# Side-chain changes in a minibinder for holo-[acyl-carrier-protein] synthase

The target is holo-[acyl-carrier-protein] synthase from Mycoplasma genitalium. Its binding site is largely helical, with aromatic side chains lying among charged ones.

Target sequence: MVVGIGIDVVQLKRFLTLVETSDCFAKRLLTSNELNSYWKLNNNQRANFLAVHWTLKEAIYKATSHIKPLFTKLEIYKLNNQYRCEFIQNINLLLSVSYTNCHVSAICLAQQNG

Starting binder, 83 residues: RKLFVPVEEGLSAEISRLAEDRYRLIVIQELPSGEIRRYAVEVDDSDGTDFNLFNEYLLSDGALDPSDILFAIFVAIDTYKAQ

The predicted pose of the binder on its target:
């Protein structure tokens, strides 16, 4: 049963300035594991990483706002070229991301089992 | 003390500190129509739990895109702290 849907779209350029100045925004957004991956990237890759994770986590939040998940507790990983996020028992998240050279969009469909 | 933070084109914030880790903000958004929207919020930045309270205020106030407002809040607080 679908219990929520969320969508978000951002401009990639939003994050370019942020990654040049500090890690403050990244620390507000990313889990510890995601931060470890983030620190291995160059600035352009970091901006893309933040854009994708921000957009996904915003879509997740919009689909699950009654639970009010914390961004730093939403671990995003990729399996078989598909974004995944383990959430809570009885709720599955279906995630998809698309982007152009300028924008990232993400959608989350939250499904309750039972 | 009040600080004006230009976040990005069409998005800015006025921010002042009420107490340690507590801030008053007015987020200013210019919509594509040219309409100016203002969102007055108080935020506790001591941990992630007050993020949830803030989103309830935004949702109850009918914000068109809460994610842009939240982004502006994070940027404004981080800018204020860096002063």
């Amino acid at each position: 049963m679908v219990v929520g849907i969320g969508i978000d779209v951002v401009q990639l350029k939003r994050f370019l300035t942020l990654v040049e100045t500090s890690d403050c925004f990244a620390k507000r957004l990313l889990t510890s594991n995601e931060l470890n991956s983030y620190w291995k990237l160059n600035n352009n890759q970091r901006a893309n990483f933040l854009a994708v994770h921000w957009t996904l986590k915003e879509a997740i939040y919009k689909a699950t706002s009654h639970i009010k998940p914390l961004f730093t507790k939403l671990e995003i990983y990729k399996l078989n070229n598909q974004y995944r996020c383990e959430f809570i028992q009885n709720i599955n998240l279906l995630l998809s991301v698309s982007y152009t050279n300028c924008h990232v969009s993400a959608i989350c469909l939250a499904q309750q089992n039972g | 003390r009040k600080l004006f933070v230009p976040v990005e084109e069409g998005l800015s914030a006025e921010i002042s500190r009420l107490a340690e880790d507590r801030y008053r903000l007015i987020v200013i958004q210019e919509l594509p129509s040219g309409e100016i929207r203002r969102y007055a919020v108080e935020v506790d930045d001591s941990d992630g739990t007050d993020f949830n309270l803030f989103n309830e205020y935004l949702l109850s106030d009918g914000a068109l895109d809460p994610s842009d407002i939240l982004f502006a809040i994070f940027v404004a607080i981080d800018t204020y702290k860096a002063q």

The starting binder lays its helix against target Leu18, Phe25 and Trp54, within reach of the charged Arg14, Arg28 and Glu58. Every structure and change in binding described here is a computational prediction, with no experimental observation behind it. Each variant is compared with its parent, the best design up to that point, and all changes are in the binder.

## 1. What does p.Phe74Leu do in the helix?

The predicted effect is neutral, and the parent stays. Leucine touches target Phe25, Arg28 and Trp54 just as phenylalanine does, which suggests that this patch does not require an aromatic partner.

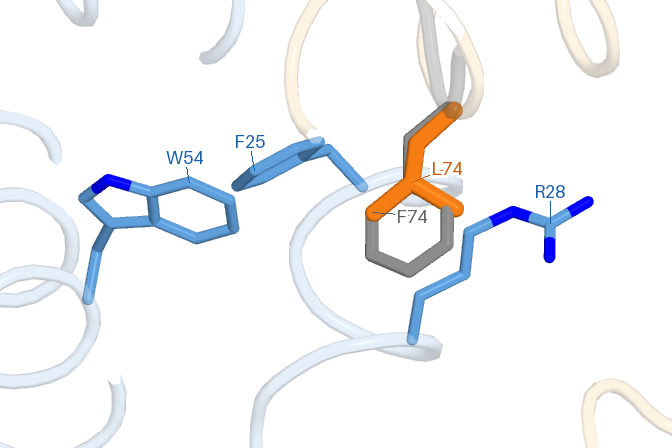
The p.Phe74Leu change, with the old side chain in gray, the new one in orange, and target Phe25, Arg28 and Trp54 in blue. Each close-up shows one of several predicted models, with close polar atoms joined by dashes; the description keeps to bonds found in a majority of the models.

## 2. How does p.Leu70Arg fare?

The modelled interface improves greatly, and this variant becomes the parent. Leucine at this helix position rests against target Trp54, whereas arginine forms a salt bridge with target Glu58 and lies against Tyr61. A long, positive side chain probably suits a spot where an acid and an aromatic ring sit together.

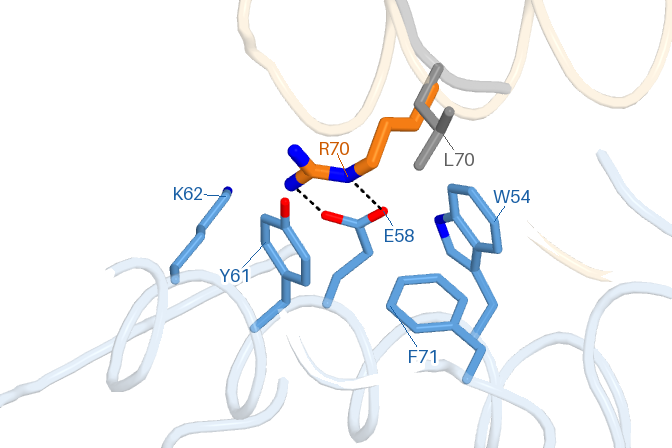
The p.Leu70Arg change beside target Trp54, Glu58 and Tyr61.

## 3. What comes of p.Phe51Gln + p.Phe74Arg?

The predicted effect is positive, and both changes are carried forward. In a binder loop, Phe51 leans on target Arg28; glutamine instead hydrogen-bonds to the backbone of target Pro69 and Phe71 and nestles against target Leu70 and Phe71. In the helix, Arg74 keeps target Phe25 and Arg28, gives up Trp54 and Phe71, and adds a hydrogen bond to the Arg28 backbone. This pair alone cannot show which change matters.

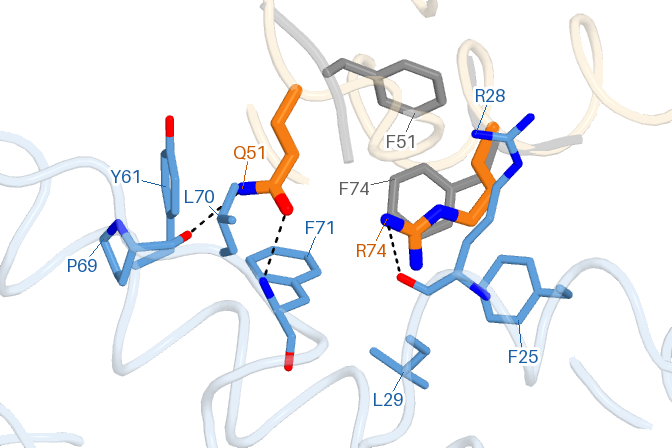
The p.Phe51Gln + p.Phe74Arg changes with target Phe25, Arg28, Pro69, Leu70 and Phe71.

## 4. What happens with p.Gln51Trp + p.Lys81Glu?

The modelled interface deteriorates, so neither is kept. Tryptophan settles against target Arg28 and forfeits glutamine's backbone hydrogen bonds. Near the end of the binder helix, Glu81 replaces a positive charge close to target Arg28 with a salt bridge. That looks favorable, so the loop change may be the costly one, though the two are not separated.

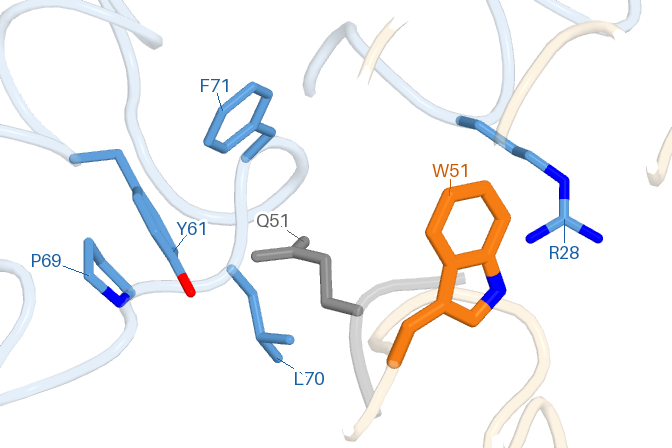
The p.Gln51Trp change near target Arg28, Pro69, Leu70 and Phe71.

## 5. What is the effect of p.Asp68Pro?

The predicted effect is strongly negative, and Asp68 stays. This aspartate, early in the binder helix, forms a salt bridge with target Arg14, while proline finds no lasting partner. Losing the charge pair is a likely cause, and proline may also constrain the backbone unfavorably.

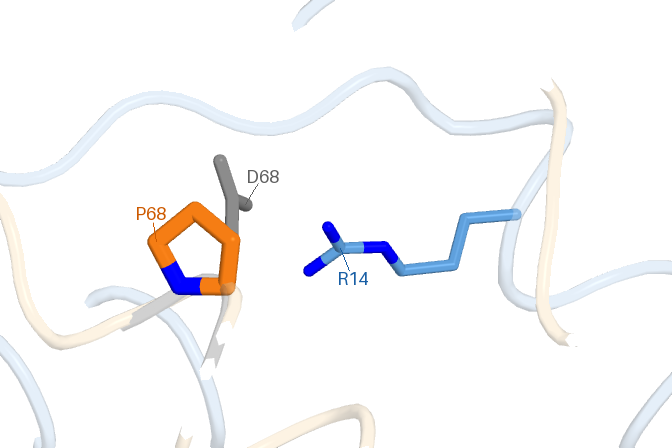
The p.Asp68Pro change next to target Arg14.

## 6. How does p.Gln51Tyr + p.Arg74Trp compare?

The modelled interface holds about level, and the parent is retained. Tyrosine in the loop loses glutamine's hydrogen bonds and makes no stable contact. Tryptophan in the helix spreads across target Phe25, Arg28, Leu29, Trp54 and Phe71, a wider surface than arginine covers. A gain at one position may offset a loss at the other.

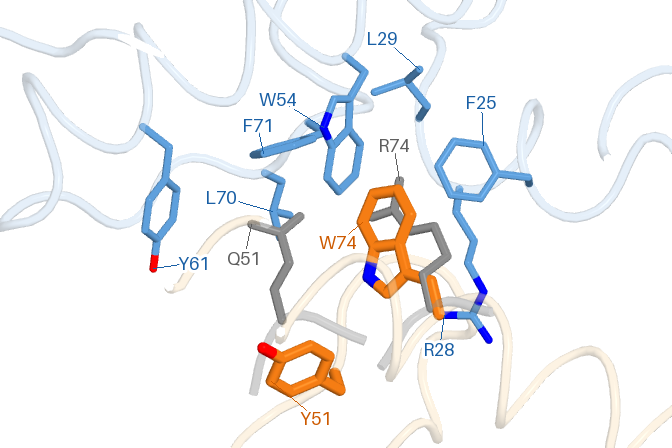
The p.Gln51Tyr + p.Arg74Trp changes among target Phe25, Arg28, Leu29, Trp54 and Phe71.

## 7. What does p.Asp50Gly do in the loop?

The modelled interface improves, making this variant the parent. Glycine gives up a salt bridge with target Arg28 and only grazes that residue. Meanwhile, binder Arg74, Val75 and Asp78 gain packing against target Trp54, Phe25 and Arg28, respectively. A more flexible loop may let the helix settle better, despite some lost hydrogen bonding.

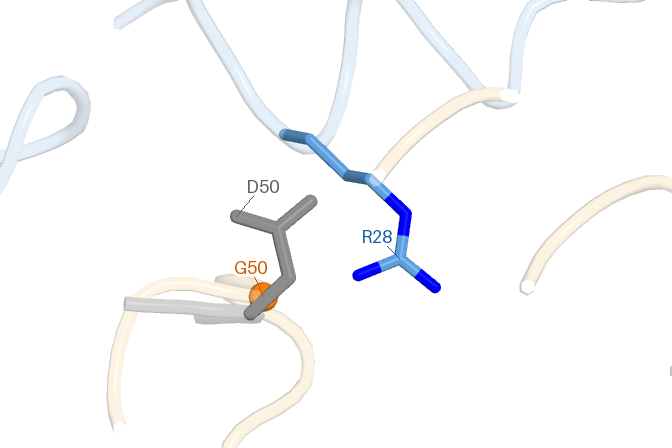
The p.Asp50Gly change beside target Arg28.

## 8. What follows from p.Asp68Gln?

The modelled interface deteriorates sharply, and the change is dropped. Glutamine still reaches target Arg14 from the helix, but a hydrogen bond replaces the salt bridge. Together with the proline variant, this suggests that the negative charge itself matters.

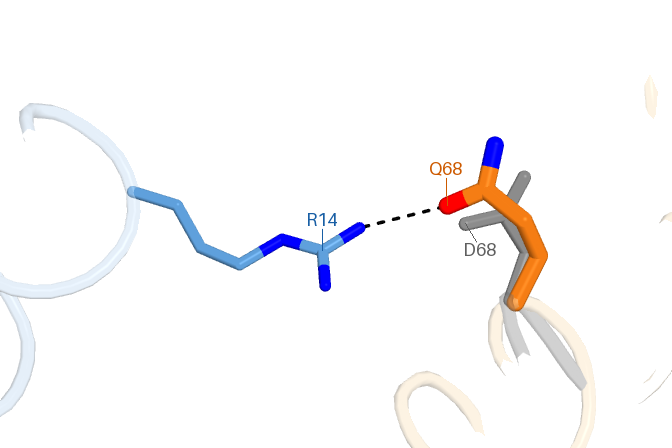
The p.Asp68Gln change with target Arg14.

## 9. How does the design respond to p.Ser67Asn?

The predicted effect is strongly negative, so serine remains. At the start of the binder helix, Ser67 hydrogen-bonds to target Asp8 and fits against Glu58. Asparagine only brushes target Asp8, Val9, Arg14 and Lys62, perhaps because its larger amide cannot fit where the small hydroxyl does.

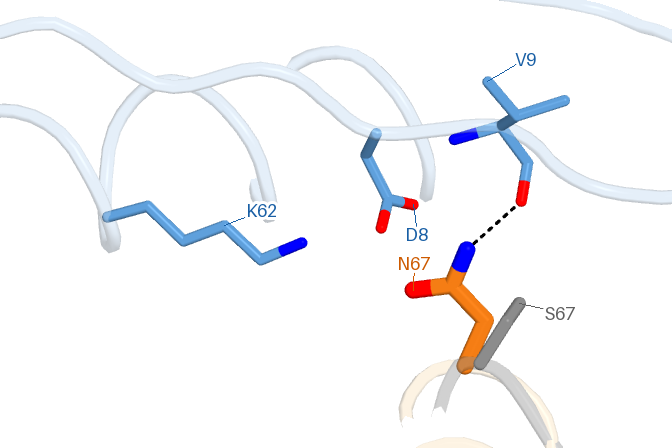
The p.Ser67Asn change near target Asp8, Val9 and Lys62, with the old binder superimposed on the new pose.

## 10. What about p.Asp65Leu + p.Phe71Tyr?

This pair has a negative predicted effect and is set aside. Leucine removes a loop charge close to the likewise negative target Asp8, but makes no steady contact itself. In the helix, tyrosine keeps target Arg14, Phe25 and Trp54 while losing Phe15 and Leu18. Its hydroxyl may suit that nonpolar pocket poorly, although either change could be responsible.

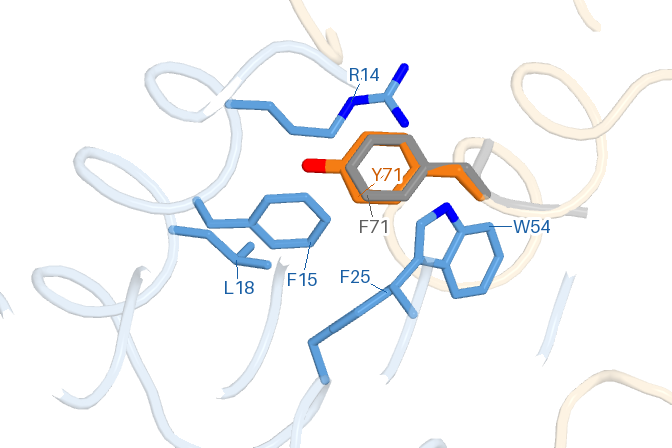
The p.Phe71Tyr change among target Arg14, Phe15, Leu18, Phe25 and Trp54.

## 11. What results from p.Thr49Glu?

The predicted effect is roughly neutral, leaving the parent in place. Threonine in the loop only skims target Arg28 and Leu70. Glutamate lies along target Leu70, Phe71 and Thr72 and hydrogen-bonds to Phe71 and Thr72. However, binder Gln51 loses its hold on target Phe71, so the loop may simply be trading contacts.

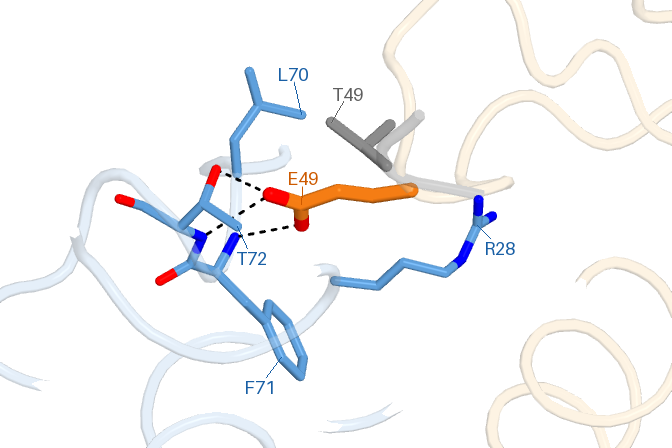
The p.Thr49Glu change alongside target Arg28, Leu70, Phe71 and Thr72.

## 12. How does p.Asp45Ser + p.Asp65Asn turn out?

The modelled interface deteriorates greatly, and neither loop change is kept. Serine loses the salt bridge from binder Asp45 to target Arg28. Asparagine relieves the like-charge pairing with target Asp8 and hydrogen-bonds to Asp8 and Lys62. The lost bridge is the more obvious suspect, but neither change is tested alone.

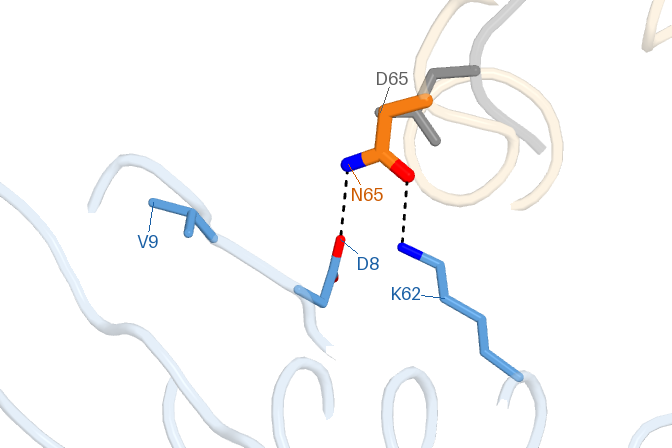
The p.Asp65Asn change near target Asp8, Val9 and Lys62.

## 13. What happens with p.Arg70Lys?

Its predicted effect is strongly negative, so arginine stays in the helix. Lysine preserves the salt bridge with target Glu58 but loses the contact with Tyr61. Charge alone seems insufficient, and arginine's flat guanidinium group is probably a better partner for the ring.

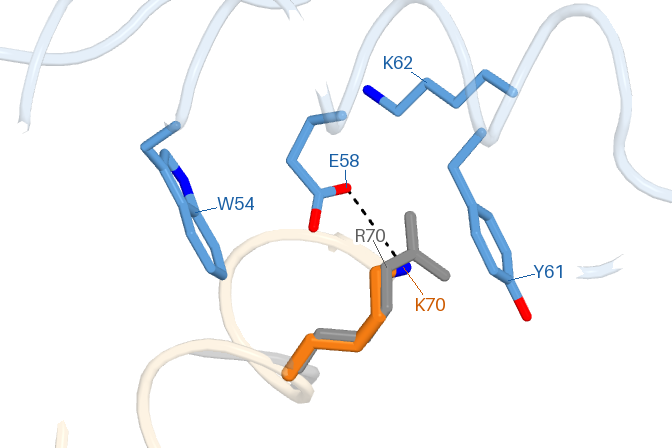
The p.Arg70Lys change with target Trp54, Glu58, Tyr61 and Lys62.

## 14. What does p.Leu11Trp do in the second strand?

The modelled interface is essentially unchanged, and the parent stays. Leucine scarcely reaches target Arg14, and tryptophan finds no regular partner. This position appears too peripheral for bulk to matter, and a new salt bridge from binder Glu9 to target Lys13 brings no clear benefit.

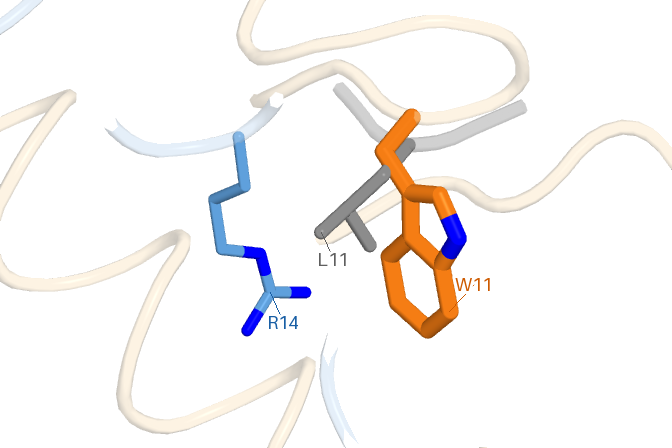
The p.Leu11Trp change and target Arg14.

## 15. What comes of p.Gln51Asn + p.Phe71Tyr?

The modelled interface deteriorates sharply, and both are discarded. Asparagine, one carbon shorter than glutamine, loses the loop's hydrogen bonds to the backbone of target Pro69 and Phe71, probably for lack of reach. Tyrosine in the helix again loses target Phe15 and Leu18. Both changes may contribute.

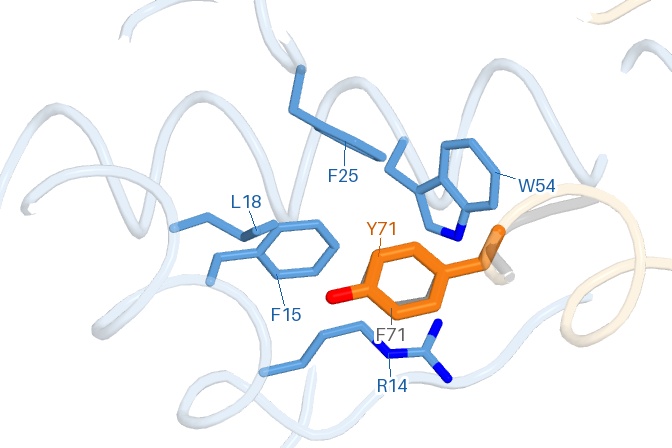
The p.Phe71Tyr change in this variant, with target Arg14, Phe15, Leu18, Phe25 and Trp54.

## 16. How does p.Arg74Lys fare?

The predicted effect is about neutral, and arginine is retained. Lysine lies against the same target residues, Phe25, Arg28 and Trp54. As the earlier leucine variant suggests, this helix position seems to need hydrocarbon surface more than a particular end group.

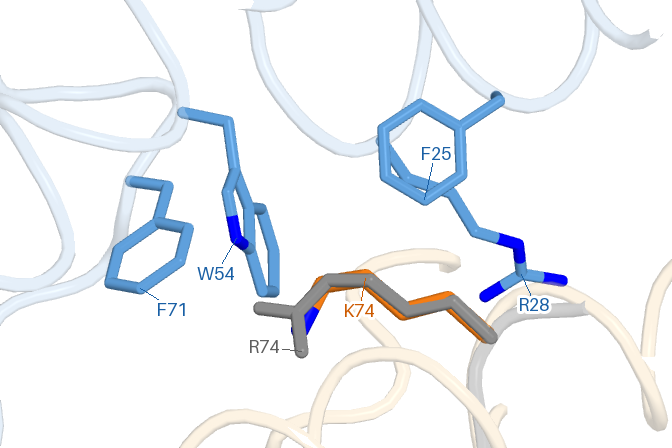
The p.Arg74Lys change beside target Phe25, Arg28, Trp54 and Phe71.

## 17. What is the effect of p.Gln51Phe?

Restoring the starting loop residue has a strongly negative predicted effect, so glutamine stays. Phenylalanine touches target Phe71, but loses target Leu70 and cannot supply the hydrogen bonds to the target backbone. This single change shows that Gln51 matters in this parent, probably through those bonds.

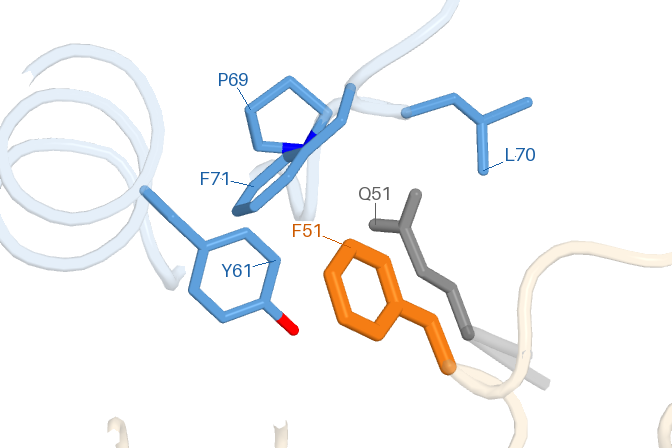
The p.Gln51Phe change near target Tyr61, Pro69, Leu70 and Phe71.

## 18. What follows from p.Arg70Leu?

The modelled interface deteriorates greatly, and the parent is kept. Arginine links the helix to target Glu58 and Tyr61. With leucine, the binder cannot be placed reliably on the target, so no new contacts can be described. This fits an anchoring role for arginine.

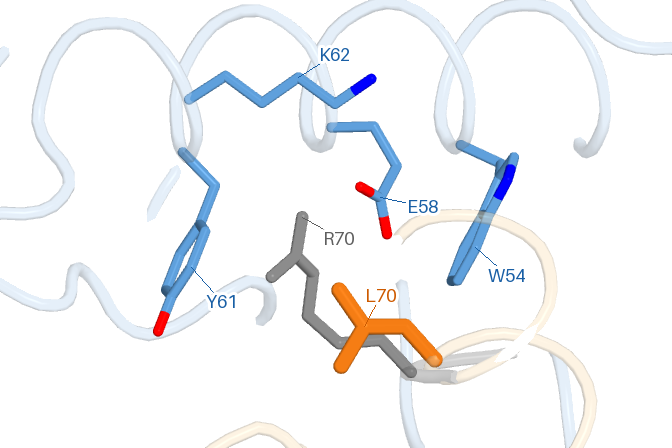
The p.Arg70Leu change with target Trp54, Glu58, Tyr61 and Lys62.

## Which design ranks highest?

Variant 7 does, carrying p.Asp50Gly + p.Phe51Gln + p.Leu70Arg + p.Phe74Arg. Its modelled interface improves greatly on the start and is predicted with confidence.

Final sequence: RKLFVPVEEGLSAEISRLAEDRYRLIVIQELPSGEIRRYAVEVDDSDGTGQNLFNEYLLSDGALDPSDIRFAIRVAIDTYKAQ

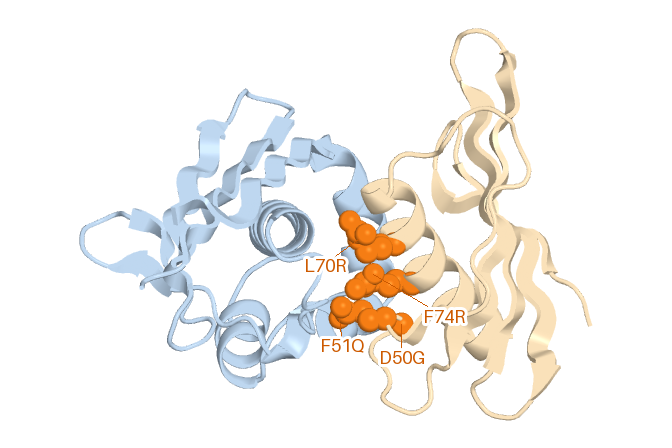
The whole final complex, with the target in pale blue, the binder in pale orange, and side chains that differ from the start as orange spheres.

## What does this target want from a binder?

The predictions favor a helix with closely matched polar side chains: a small Ser67 for target Asp8, a negative Asp68 for target Arg14, and Arg70 for both target Glu58 and Tyr61. Even similar replacements, respectively asparagine, glutamine and lysine, are best avoided. Binder Phe71 appears to suit the nonpolar pocket around target Phe15 and Leu18, although tyrosine is tested only in pairs. Binder position 74 is more tolerant, accepting varied side chains that can lie against target Phe25 and Arg28.

In the binder loops, the predictions favor glycine over aspartate at position 50, and a glutamine at 51 that reaches the target backbone. Variants with shorter or aromatic residues there fall behind, except when tyrosine is paired with Trp74. Keeping binder Asp45 opposite target Arg28 also seems prudent. Extra contacts at position 49 and extra bulk at 11 bring no clear predicted gain.